# Antibody swaps at the surface of a DUF4325 protein

The target, a DUF4325 domain-containing protein from Bacteroidota: MSTIIIREIIKGDIAVSTSDGDLIHDLITDYLKKNETVAVDFEGISIMTTAFLNAAIGQLYSNPTYSDDFLNKYLNLKNVAKEDRILFSEVVKRAKEYFRDKDRFEDSTNSIINGD

The starting antibody Fv: VH: EVQLLESGGGLVQPGGSLRLSCAASGFTFSDSFMSWVRQAPGKGLEWVSSILNDQDRTYYADSVKGRFTISRDNSKNTLYLQMNSLRAEDTAVYYCARSEIDAHDSDLGMKVWGQGTTVTVSS VL: QAVLTQPASLSASPGASASLTCTLRSGISVGLYNIYWYQQKPGSPPQYLLRYYSDSVKQQGSGVPSRFSGSKDASANAGILLISGLQSEDEADYYCMIYHSGDVVFGGGTKLTVL

Here is the predicted structure of the unmutated complex.
Amino acid sequence: MSTIIIREIIKGDIAVSTSDGDLIHDLITDYLKKNETVAVDFEGISIMTTAFLNAAIGQLYSNPTYSDDFLNKYLNLKNVAKEDRILFSEVVKRAKEYFRDKDRFEDSTNSIINGD
Amino acid sequence: EVQLLESGGGLVQPGGSLRLSCAASGFTFSDSFMSWVRQAPGKGLEWVSSILNDQDRTYYADSVKGRFTISRDNSKNTLYLQMNSLRAEDTAVYYCARSEIDAHDSDLGMKVWGQGTTVTVSS
Amino acid sequence: QAVLTQPASLSASPGASASLTCTLRSGISVGLYNIYWYQQKPGSPPQYLLRYYSDSVKQQGSGVPSRFSGSKDASANAGILLISGLQSEDEADYYCMIYHSGDVVFGGGTKLTVL
Repeated sequence: MSTIIIREIIKGDIAVSTSDGDLIHDLITDYLKKNETVAVDFEGISIMTTAFLNAAIGQLYSNPTYSDDFLNKYLNLKNVAKEDRILFSEVVKRAKEYFRDKDRFEDSTNSIINGD
Repeated sequence: EVQLLESGGGLVQPGGSLRLSCAASGFTFSDSFMSWVRQAPGKGLEWVSSILNDQDRTYYADSVKGRFTISRDNSKNTLYLQMNSLRAEDTAVYYCARSEIDAHDSDLGMKVWGQGTTVTVSS
Repeated sequence: QAVLTQPASLSASPGASASLTCTLRSGISVGLYNIYWYQQKPGSPPQYLLRYYSDSVKQQGSGVPSRFSGSKDASANAGILLISGLQSEDEADYYCMIYHSGDVVFGGGTKLTVL
């Protein structure tokens, strides 16, 4: 299983920007597109924001390409600090809620346009 | 110009309470990592507390946990520090400091500092 | 044990260089951290100088002269603030800082005297 070491990719211990999050996200999707498992290692990260985490991880859960079952099987998160675990719960929860609301909006819009 | 101005310091007895304010201007307050840093007379800098705007995450030094509460009001561009159960060792100049959260730069340096407000805890 | 250790004082002559060290506690590797540096003159708040992670990942504070620079000494497990071409106005207290395990940690500070 290949491992993405966040502090090496962002070259630091401060994981706060969405551009750093997008960089991690792009590396993750390179593995997922090939149906390869990947680990993301959070060791050595001193500060982490929901902006970074939404960009890196949350985007995966709001993307219809990847089911929850697929992500549970292929994505592994390592060395998440105890104090940051609540952030992951909230990010994933919000990403899934956005996905559901997006589908509802599309259905409603189609009904209005088509007269259904 | 970017500016921070602390207020609310004063003389208080041990066990008392104070609320410090830090008024901010010249930047987007809601996109900031804001900190309180104190300096006892003749001593070095000591971090007290920080607040990160996303989900109102708060961080506290062990020496103040359970006694101090950091908060913010984005509509007033104001950072607060509620200090309860004050002790003599809390006597210091209290600075507020701003670190910018930039979508394209993971730099969290405290680039803007206020002039400080003095808290004296004495019987 | 203190997370960051700085010598209490350092003296250097005008025009010379000063090398201020910020040593991390055993078990905390300097290579993994951004080291932030601040200057404080008597009666004034601290001012941000720079941060250093590596030669490719660093930032100079706005208006901070290029004679201030950061580096690391891996064998000493230390961040370094180098001040070249010392001027009398460089006489001040200097603090290093890191973010560690969700905390902000300052060193004890070094008083630089320019004689």

Residues are numbered sequentially along each chain, without an antibody numbering scheme. Every structure and binding outcome here was computed rather than measured.

The target site combined loops with neighbouring helices. Its loops presented hydrophobic Ile14, Val16 and Ile47 among polar residues such as Asp13, Ser17 and Ser46, while the helices supplied Ser19, Asp20, Thr50, Glu83 and Asp84. Each trial was made from, and compared with, the best design so far, initially the starting antibody.

## Trial 1

Heavy-chain Q55Y/A103V was combined with light-chain Y36I/Y99F. Heavy-chain Gln55 had rested on target Thr50, and heavy-chain Ala103 had hydrogen-bonded to target Ser19. Light-chain Tyr36 had grazed target Ile14, while light-chain Tyr99 had covered target Ile14 and Ile47 and bonded through its backbone to target Ser46.

The model expected binding to fall sharply. The variant could not be placed reliably, so no single swap could be blamed.

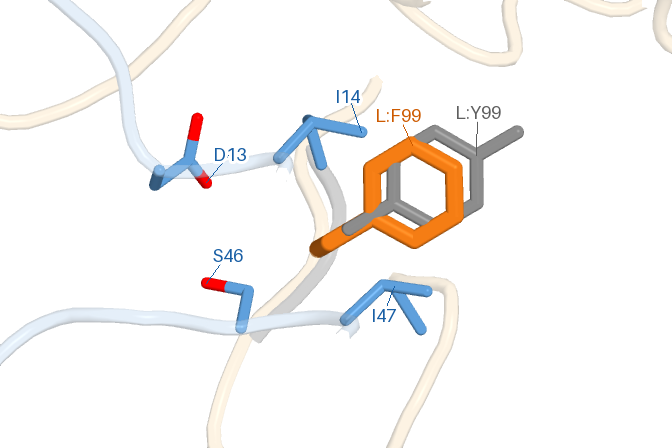
Light-chain Y99F is overlaid on the earlier pose, with the old side chain gray, the new one orange, and target Asp13, Ile14, Ser46 and Ile47 blue. These views use one predicted model apiece and draw its polar contacts as dashes; the discussion ignores those that don't recur across predictions.

## Trial 2

Heavy-chain H104S/D105L changed adjacent CDR-H3 residues. Both had brushed target Ser17, and the histidine also target Ser19.

Under these swaps, predicted affinity moved downward. No dependable complex emerged, and the faint original contacts did not explain the loss.

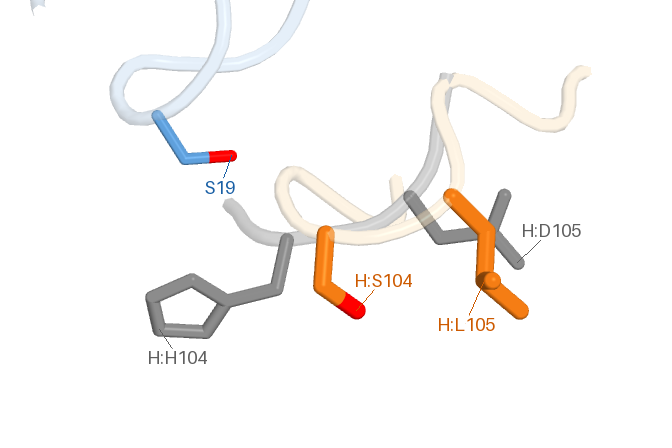
Heavy-chain H104S/D105L is overlaid on the earlier pose beside target Ser19.

## Trial 3

Heavy-chain H104Q replaced the histidine near target Ser17 and Ser19, and light-chain Y99H replaced the CDR-L3 tyrosine lying against target Ile14 and Ile47.

The computed verdict was a greatly impaired binder. Its placement was uncertain, and the effects of the two swaps could not be separated.

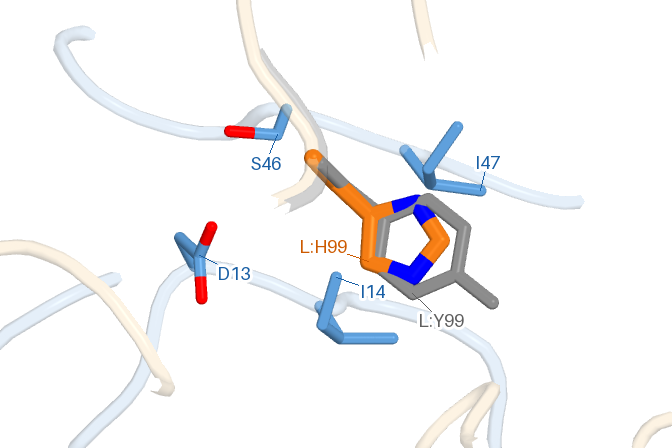
Light-chain Y99H is overlaid on the earlier pose with target Asp13, Ile14, Ser46 and Ile47.

## Trial 4

Light-chain Y99R/D103G exchanged the same tyrosine on the target's isoleucines, along with a CDR-L3 aspartate that had no lasting target contact.

Binding was expected to fall steeply, and no trustworthy pose was found. The swaps made the loop more positive and possibly more flexible, but whether either change mattered remained unclear.

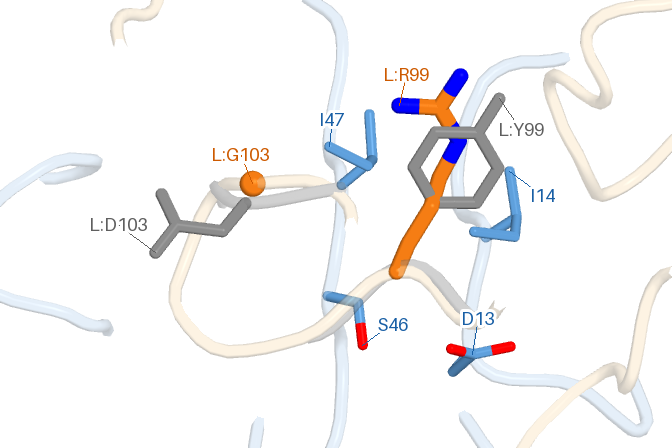
Light-chain Y99R/D103G is overlaid on the earlier pose with target Asp13, Ile14, Ser46 and Ile47.

## Trial 5

Heavy-chain A103K/S106H enlarged two CDR-H3 residues. The alanine's backbone had bonded to target Ser19. The serine had sat against target Ile14 and hydrogen-bonded to target Ser17 and Asp20.

Modelled affinity moved far downward. Histidine may have been too bulky for the serine's niche, although without a reliable pose or a lone swap this was only an inference.

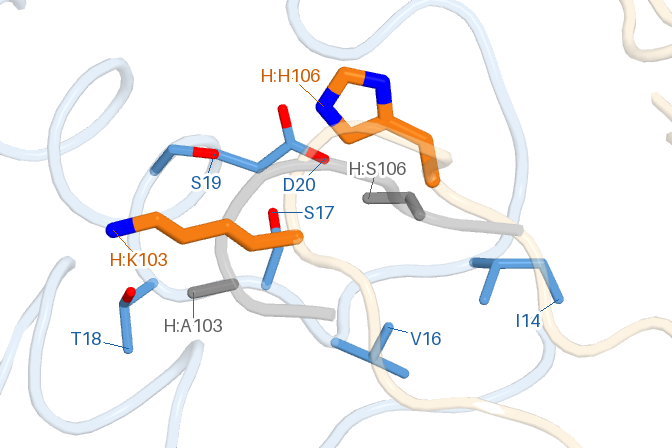
Heavy-chain A103K/S106H is overlaid on the earlier pose near target Ile14, Ser17, Ser19 and Asp20.

## Trial 6

Heavy-chain D105R reversed a charge at the edge of target Ser17. Light-chain Y33I replaced a CDR-L1 tyrosine that had skimmed target Asp13 and Ser46.

The predicted verdict was a roughly equivalent binder, and neither swap was kept. The arginine only grazed target Val16 and Ser17, while the isoleucine settled against target Asp13. Neither original side chain appeared essential.

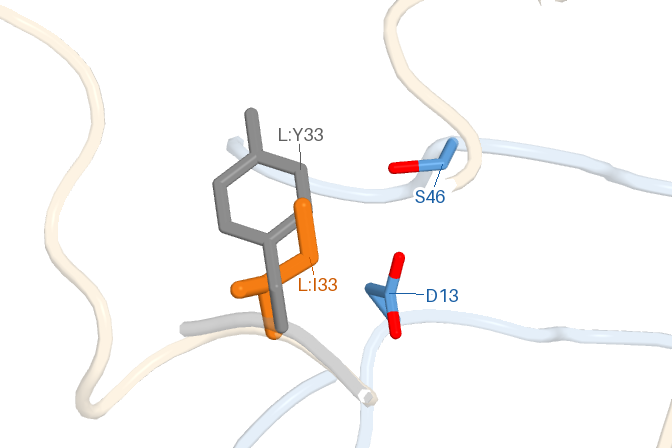
Light-chain Y33I is shown with target Asp13 and Ser46.

## Trial 7

Heavy-chain R57F accompanied light-chain Y99N. The CDR-H2 arginine had formed a salt bridge with target Asp84, bonded to the backbone of target Met48 and leaned on target Leu87. The tyrosine had covered the target's isoleucine pair.

The model expected a large fall in binding and gave no reliable pose. Phenylalanine cannot form a salt bridge and asparagine offers little hydrophobic surface, so either could have contributed.

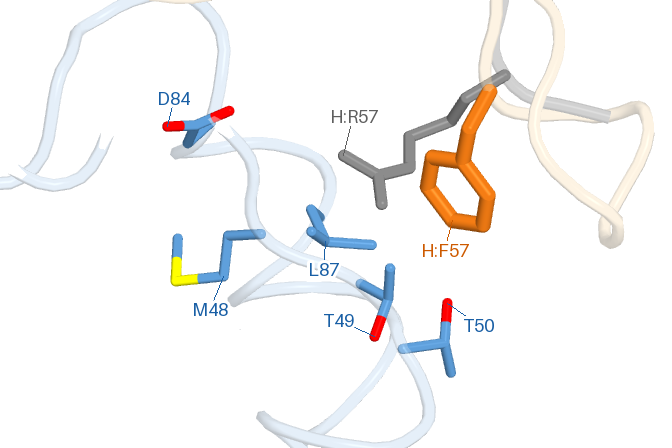
Heavy-chain R57F is shown with target Met48, Asp84 and Leu87.

## Trial 8

Heavy-chain R57K/S106N joined light-chain Y33F/Y53L. The arginine had paired with target Asp84, and the serine had bonded to target Ser17 and Asp20. Light-chain Tyr33 had skimmed target Asp13 and Ser46, and light-chain Tyr53 in CDR-L2 had rested on target Lys11 and Gly12.

Predicted affinity hardly moved, and the swaps were dropped. Lysine kept the salt bridge and bonded to the backbone of target Glu83, while asparagine kept the bond to target Asp20. Phenylalanine stayed peripheral, and leucine still met target Lys11. Preserving the main polar partners probably cushioned the changes.

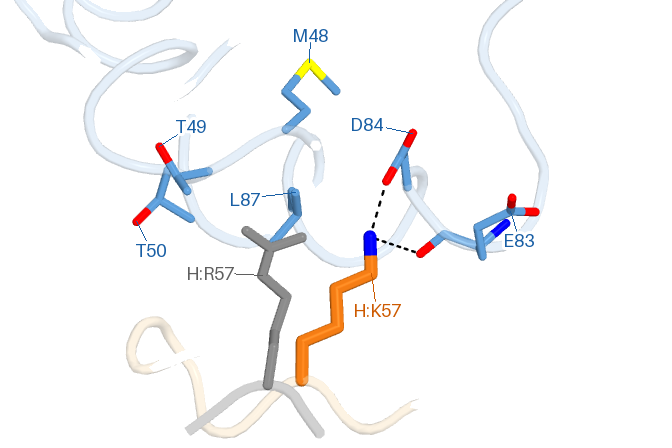
Heavy-chain R57K is shown with target Met48, Glu83, Asp84 and Leu87.

## Trial 9

Heavy-chain D54I/S106T replaced a CDR-H2 aspartate that had touched target Thr49 and hydrogen-bonded to target Thr50, plus the serine bonded to target Ser17 and Asp20.

The modelled verdict was an impaired binder. Isoleucine found no steady partner, and threonine only brushed the serine's polar partners. Heavy-chain Gln55 picked up contacts with target Thr49 and Thr50, but heavy-chain Arg57 lost target Met48 and Leu87. The lost hydrogen bonds plausibly outweighed that compensation.

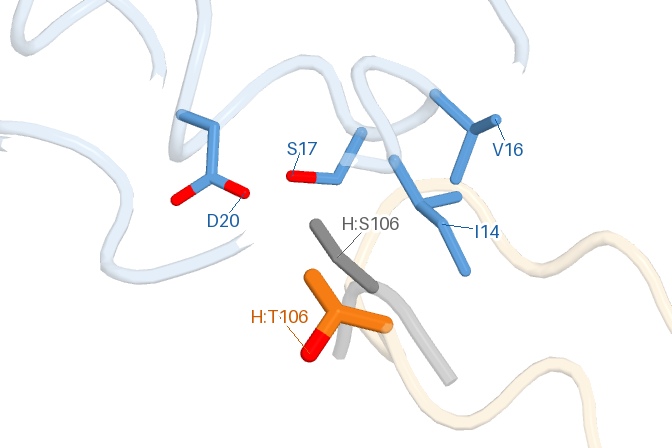
Heavy-chain S106T is shown with target Ile14, Val16, Ser17 and Asp20.

## Trial 10

Light-chain Y33K/S101G altered CDR-L1 and CDR-L3. The tyrosine had made glancing contact with target Asp13 and Ser46, and the serine with target Ser46 and Glu83.

The model expected binding to rise greatly, and this became the best design so far. Lysine hydrogen-bonded to target Ser46, and glycine made a backbone-to-backbone bond with that same residue. Heavy-chain Ile101 also came against target Val16. A firmer hold on target Ser46 was a likely reason, though neither swap was tested alone.

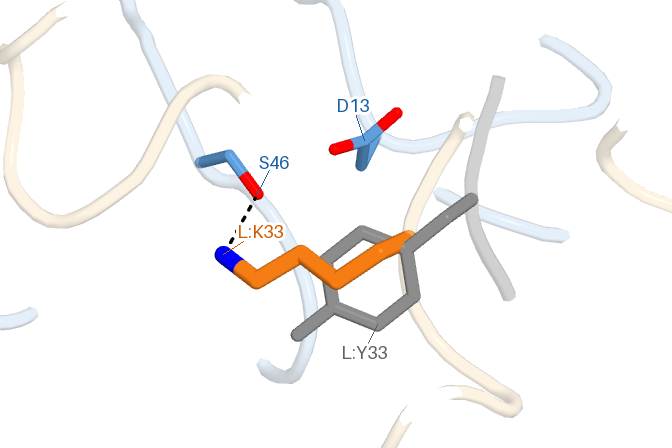
Light-chain Y33K is shown with target Asp13 and Ser46.

## Trial 11

Heavy-chain Y59P/L108H came with light-chain Y99H/G102A. Heavy-chain Tyr59 had touched target Ile47 and bonded to the backbone of target Met48, while heavy-chain Leu108 had spanned target Ile14, Val16 and Ile47. Both light-chain residues had bonded through their backbones to target Ser46, with the tyrosine also covering the isoleucines.

Computed affinity dropped steeply. Proline lost its predecessor's contacts, heavy-chain His108 no longer reached target Ile47, and alanine lost the backbone bond. Light-chain His99 kept the tyrosine's contacts, which suggested that the damage lay among the other swaps.

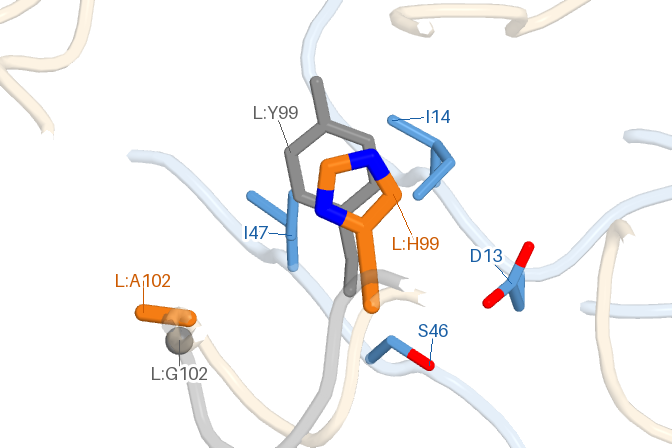
Light-chain Y99H/G102A is shown with target Asp13, Ile14, Ser46 and Ile47.

## Trial 12

Heavy-chain N53D changed a CDR-H2 residue with no regular target partner. Light-chain L32H changed a CDR-L1 leucine lying against target Arg7.

The prediction was an essentially equivalent binder, which was not kept. Aspartate also found no partner, and histidine still lay against target Arg7, consistent with little change at the interface.

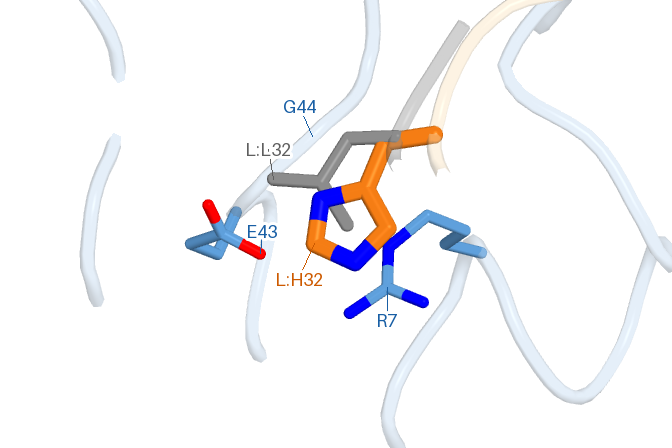
Light-chain L32H is shown with target Arg7, Glu43 and Gly44.

## Trial 13

Heavy-chain A103P was paired with light-chain L32H. In the best design so far, the alanine only grazed target Ser19 and Asp20, and the leucine met target Arg7.

Binding was expected to hold, and the pair was set aside. Proline's backbone bonded to target Ser19, histidine to target Arg7, and heavy-chain Ser106 to target Ser17. The contacts did not explain why these extra hydrogen bonds brought no gain.

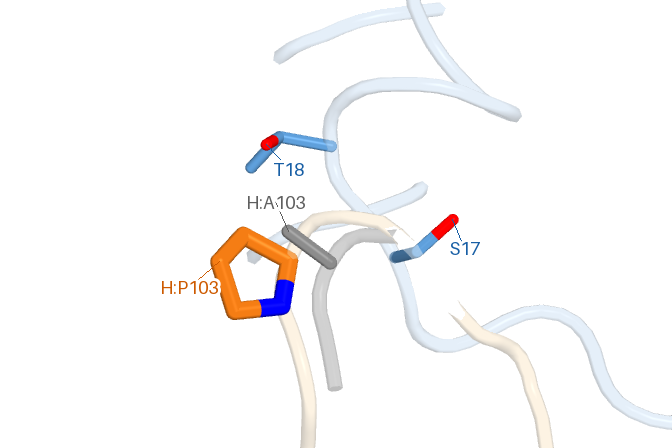
Heavy-chain A103P is shown near target Ser17 and Thr18, with the old binder overlaid on the new pose.

## Trial 14

Heavy-chain D107N neutralized a CDR-H3 residue without steady target contact, while light-chain L32H again replaced the leucine on target Arg7.

Predicted affinity stayed about level, and neither swap was retained. Asparagine remained unengaged, while histidine both touched and hydrogen-bonded to target Arg7. That bond may have done little more than replace one to water.

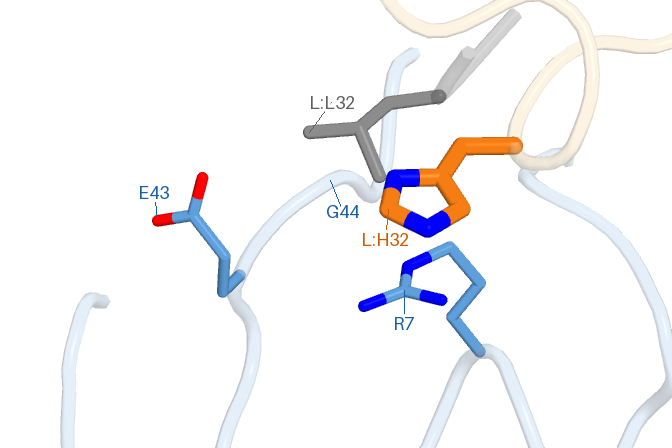
Light-chain L32H appears beside target Arg7, Glu43 and Gly44.

## Trial 15

Heavy-chain L52S/A103P joined light-chain S29N/G101N. The CDR-H2 leucine had rested on target Thr49, and the alanine had grazed target Ser19 and Asp20. The CDR-L1 serine had no steady partner, and the glycine had bonded to the backbone of target Ser46.

The computed verdict was an improved binder, and all four swaps entered the best design so far. Light-chain Asn101 kept the backbone bond and reached target Glu83, while the backbone of heavy-chain Pro103 bonded to target Ser19. Heavy-chain Ser52 only brushed target Thr49, and light-chain Asn29 stayed unengaged. Elsewhere, heavy-chain Asp56 gained a salt bridge with target Arg94, and heavy-chain Ser106 met target Ile10 and Gly12. The loops may have settled more favorably together, since proline had brought no gain in trial 13.

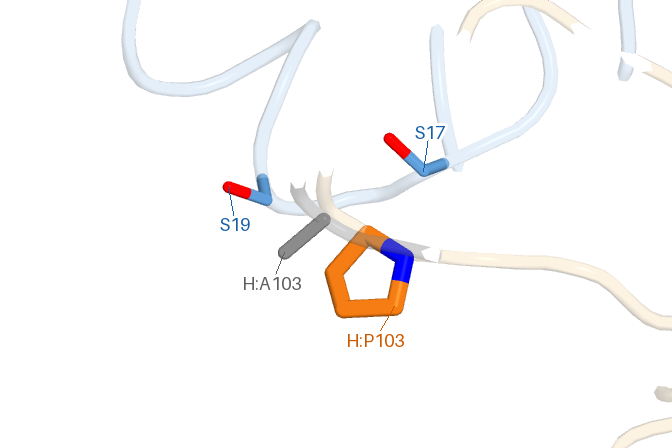
Heavy-chain A103P is shown with target Ser17 and Ser19.

## Trial 16

Heavy-chain P103K replaced the proline bonded to target Ser19. Light-chain Y99R replaced the tyrosine that covered target Ile14 and Ile47 and bonded to target Ser46.

The model expected binding to hold, and the variant was not adopted. Both backbone bonds survived, but the arginine left the isoleucines, and heavy-chain Arg57 lost its bonds to target Glu83 and Asp84. New contacts may have compensated: heavy-chain Phe33 met target Val16 and Thr49, and light-chain Leu32 met target Glu43. The same incoming residues had accompanied large predicted losses in trials 4 and 5, so partner swaps or the surrounding design apparently mattered.

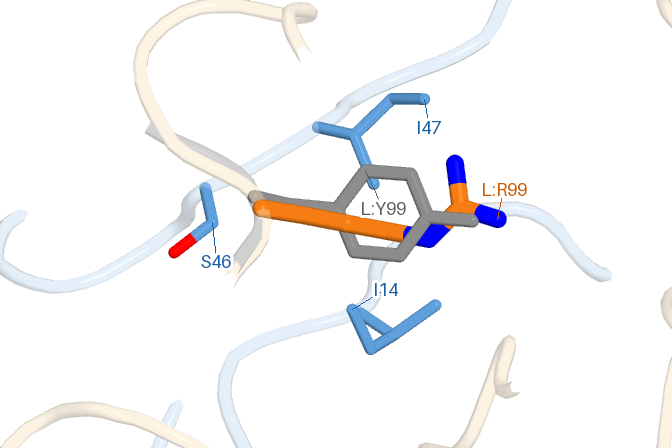
Light-chain Y99R is shown with target Ile14, Ser46 and Ile47.

## Trial 17

Light-chain Y99F/N101S changed two residues whose backbones bonded to target Ser46. The tyrosine had also covered target Ile14 and Ile47, and the asparagine had touched target Glu83.

Modelled affinity was about unchanged, and the swaps were not kept. Phenylalanine reproduced the tyrosine's contacts, suggesting that the hydroxyl was dispensable here. Serine kept the backbone bond and hydrogen-bonded to target Glu83.

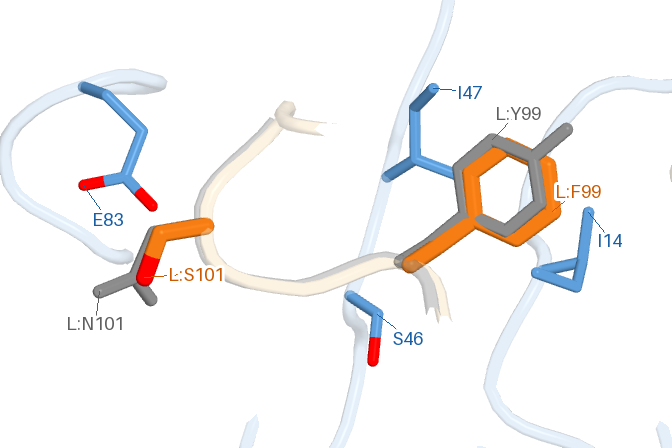
Light-chain Y99F/N101S is shown with target Ile14, Ser46, Ile47 and Glu83.

## The resulting design

The overall best came from trial 15 and was predicted to bind far better than the start. It carried heavy-chain L52S/A103P and light-chain S29N/Y33K/S101N.

Its sequence: VH: EVQLLESGGGLVQPGGSLRLSCAASGFTFSDSFMSWVRQAPGKGLEWVSSISNDQDRTYYADSVKGRFTISRDNSKNTLYLQMNSLRAEDTAVYYCARSEIDPHDSDLGMKVWGQGTTVTVSS VL: QAVLTQPASLSASPGASASLTCTLRSGINVGLKNIYWYQQKPGSPPQYLLRYYSDSVKQQGSGVPSRFSGSKDASANAGILLISGLQSEDEADYYCMIYHNGDVVFGGGTKLTVL

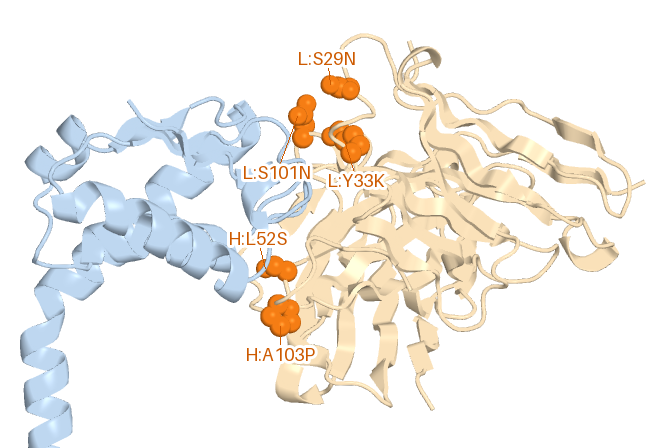
The whole complex shows the target in pale blue and the binder in pale orange, with side chains that differ from the start as orange spheres.

## What the target wanted

The predictions favored hydrophobic cover for target Ile14, Val16 and Ile47, supplied by heavy-chain Phe33, Tyr59, Ile101 and Leu108 and light-chain Tyr99. That last position accepted phenylalanine or even arginine in the improved design, although every earlier combination that changed it had fared much worse.

Around this patch, they favored hydrogen bonds to target Ser46, from light-chain Lys33 and the backbones of light-chain residues 99, 101 and 102. Glycine, asparagine and serine all supported the bond at light-chain 101, whereas glycine looked safest at light-chain 102. Light-chain Asn34 held target Asp13, and the backbone of heavy-chain Pro103 held target Ser19. A compact polar residue, serine or asparagine, suited heavy-chain 106. Complementary charges completed the site, with arginine or lysine at heavy-chain 57 facing target Asp84 and heavy-chain Asp56 facing target Arg94.

The predictions disfavored combinations that put histidine or threonine at heavy-chain 106, hydrophobic residues at heavy-chain 54 or 57, or proline at heavy-chain 59 with histidine at heavy-chain 108. Because swaps always came in groups, these cautions applied more firmly to the combinations than to any single residue.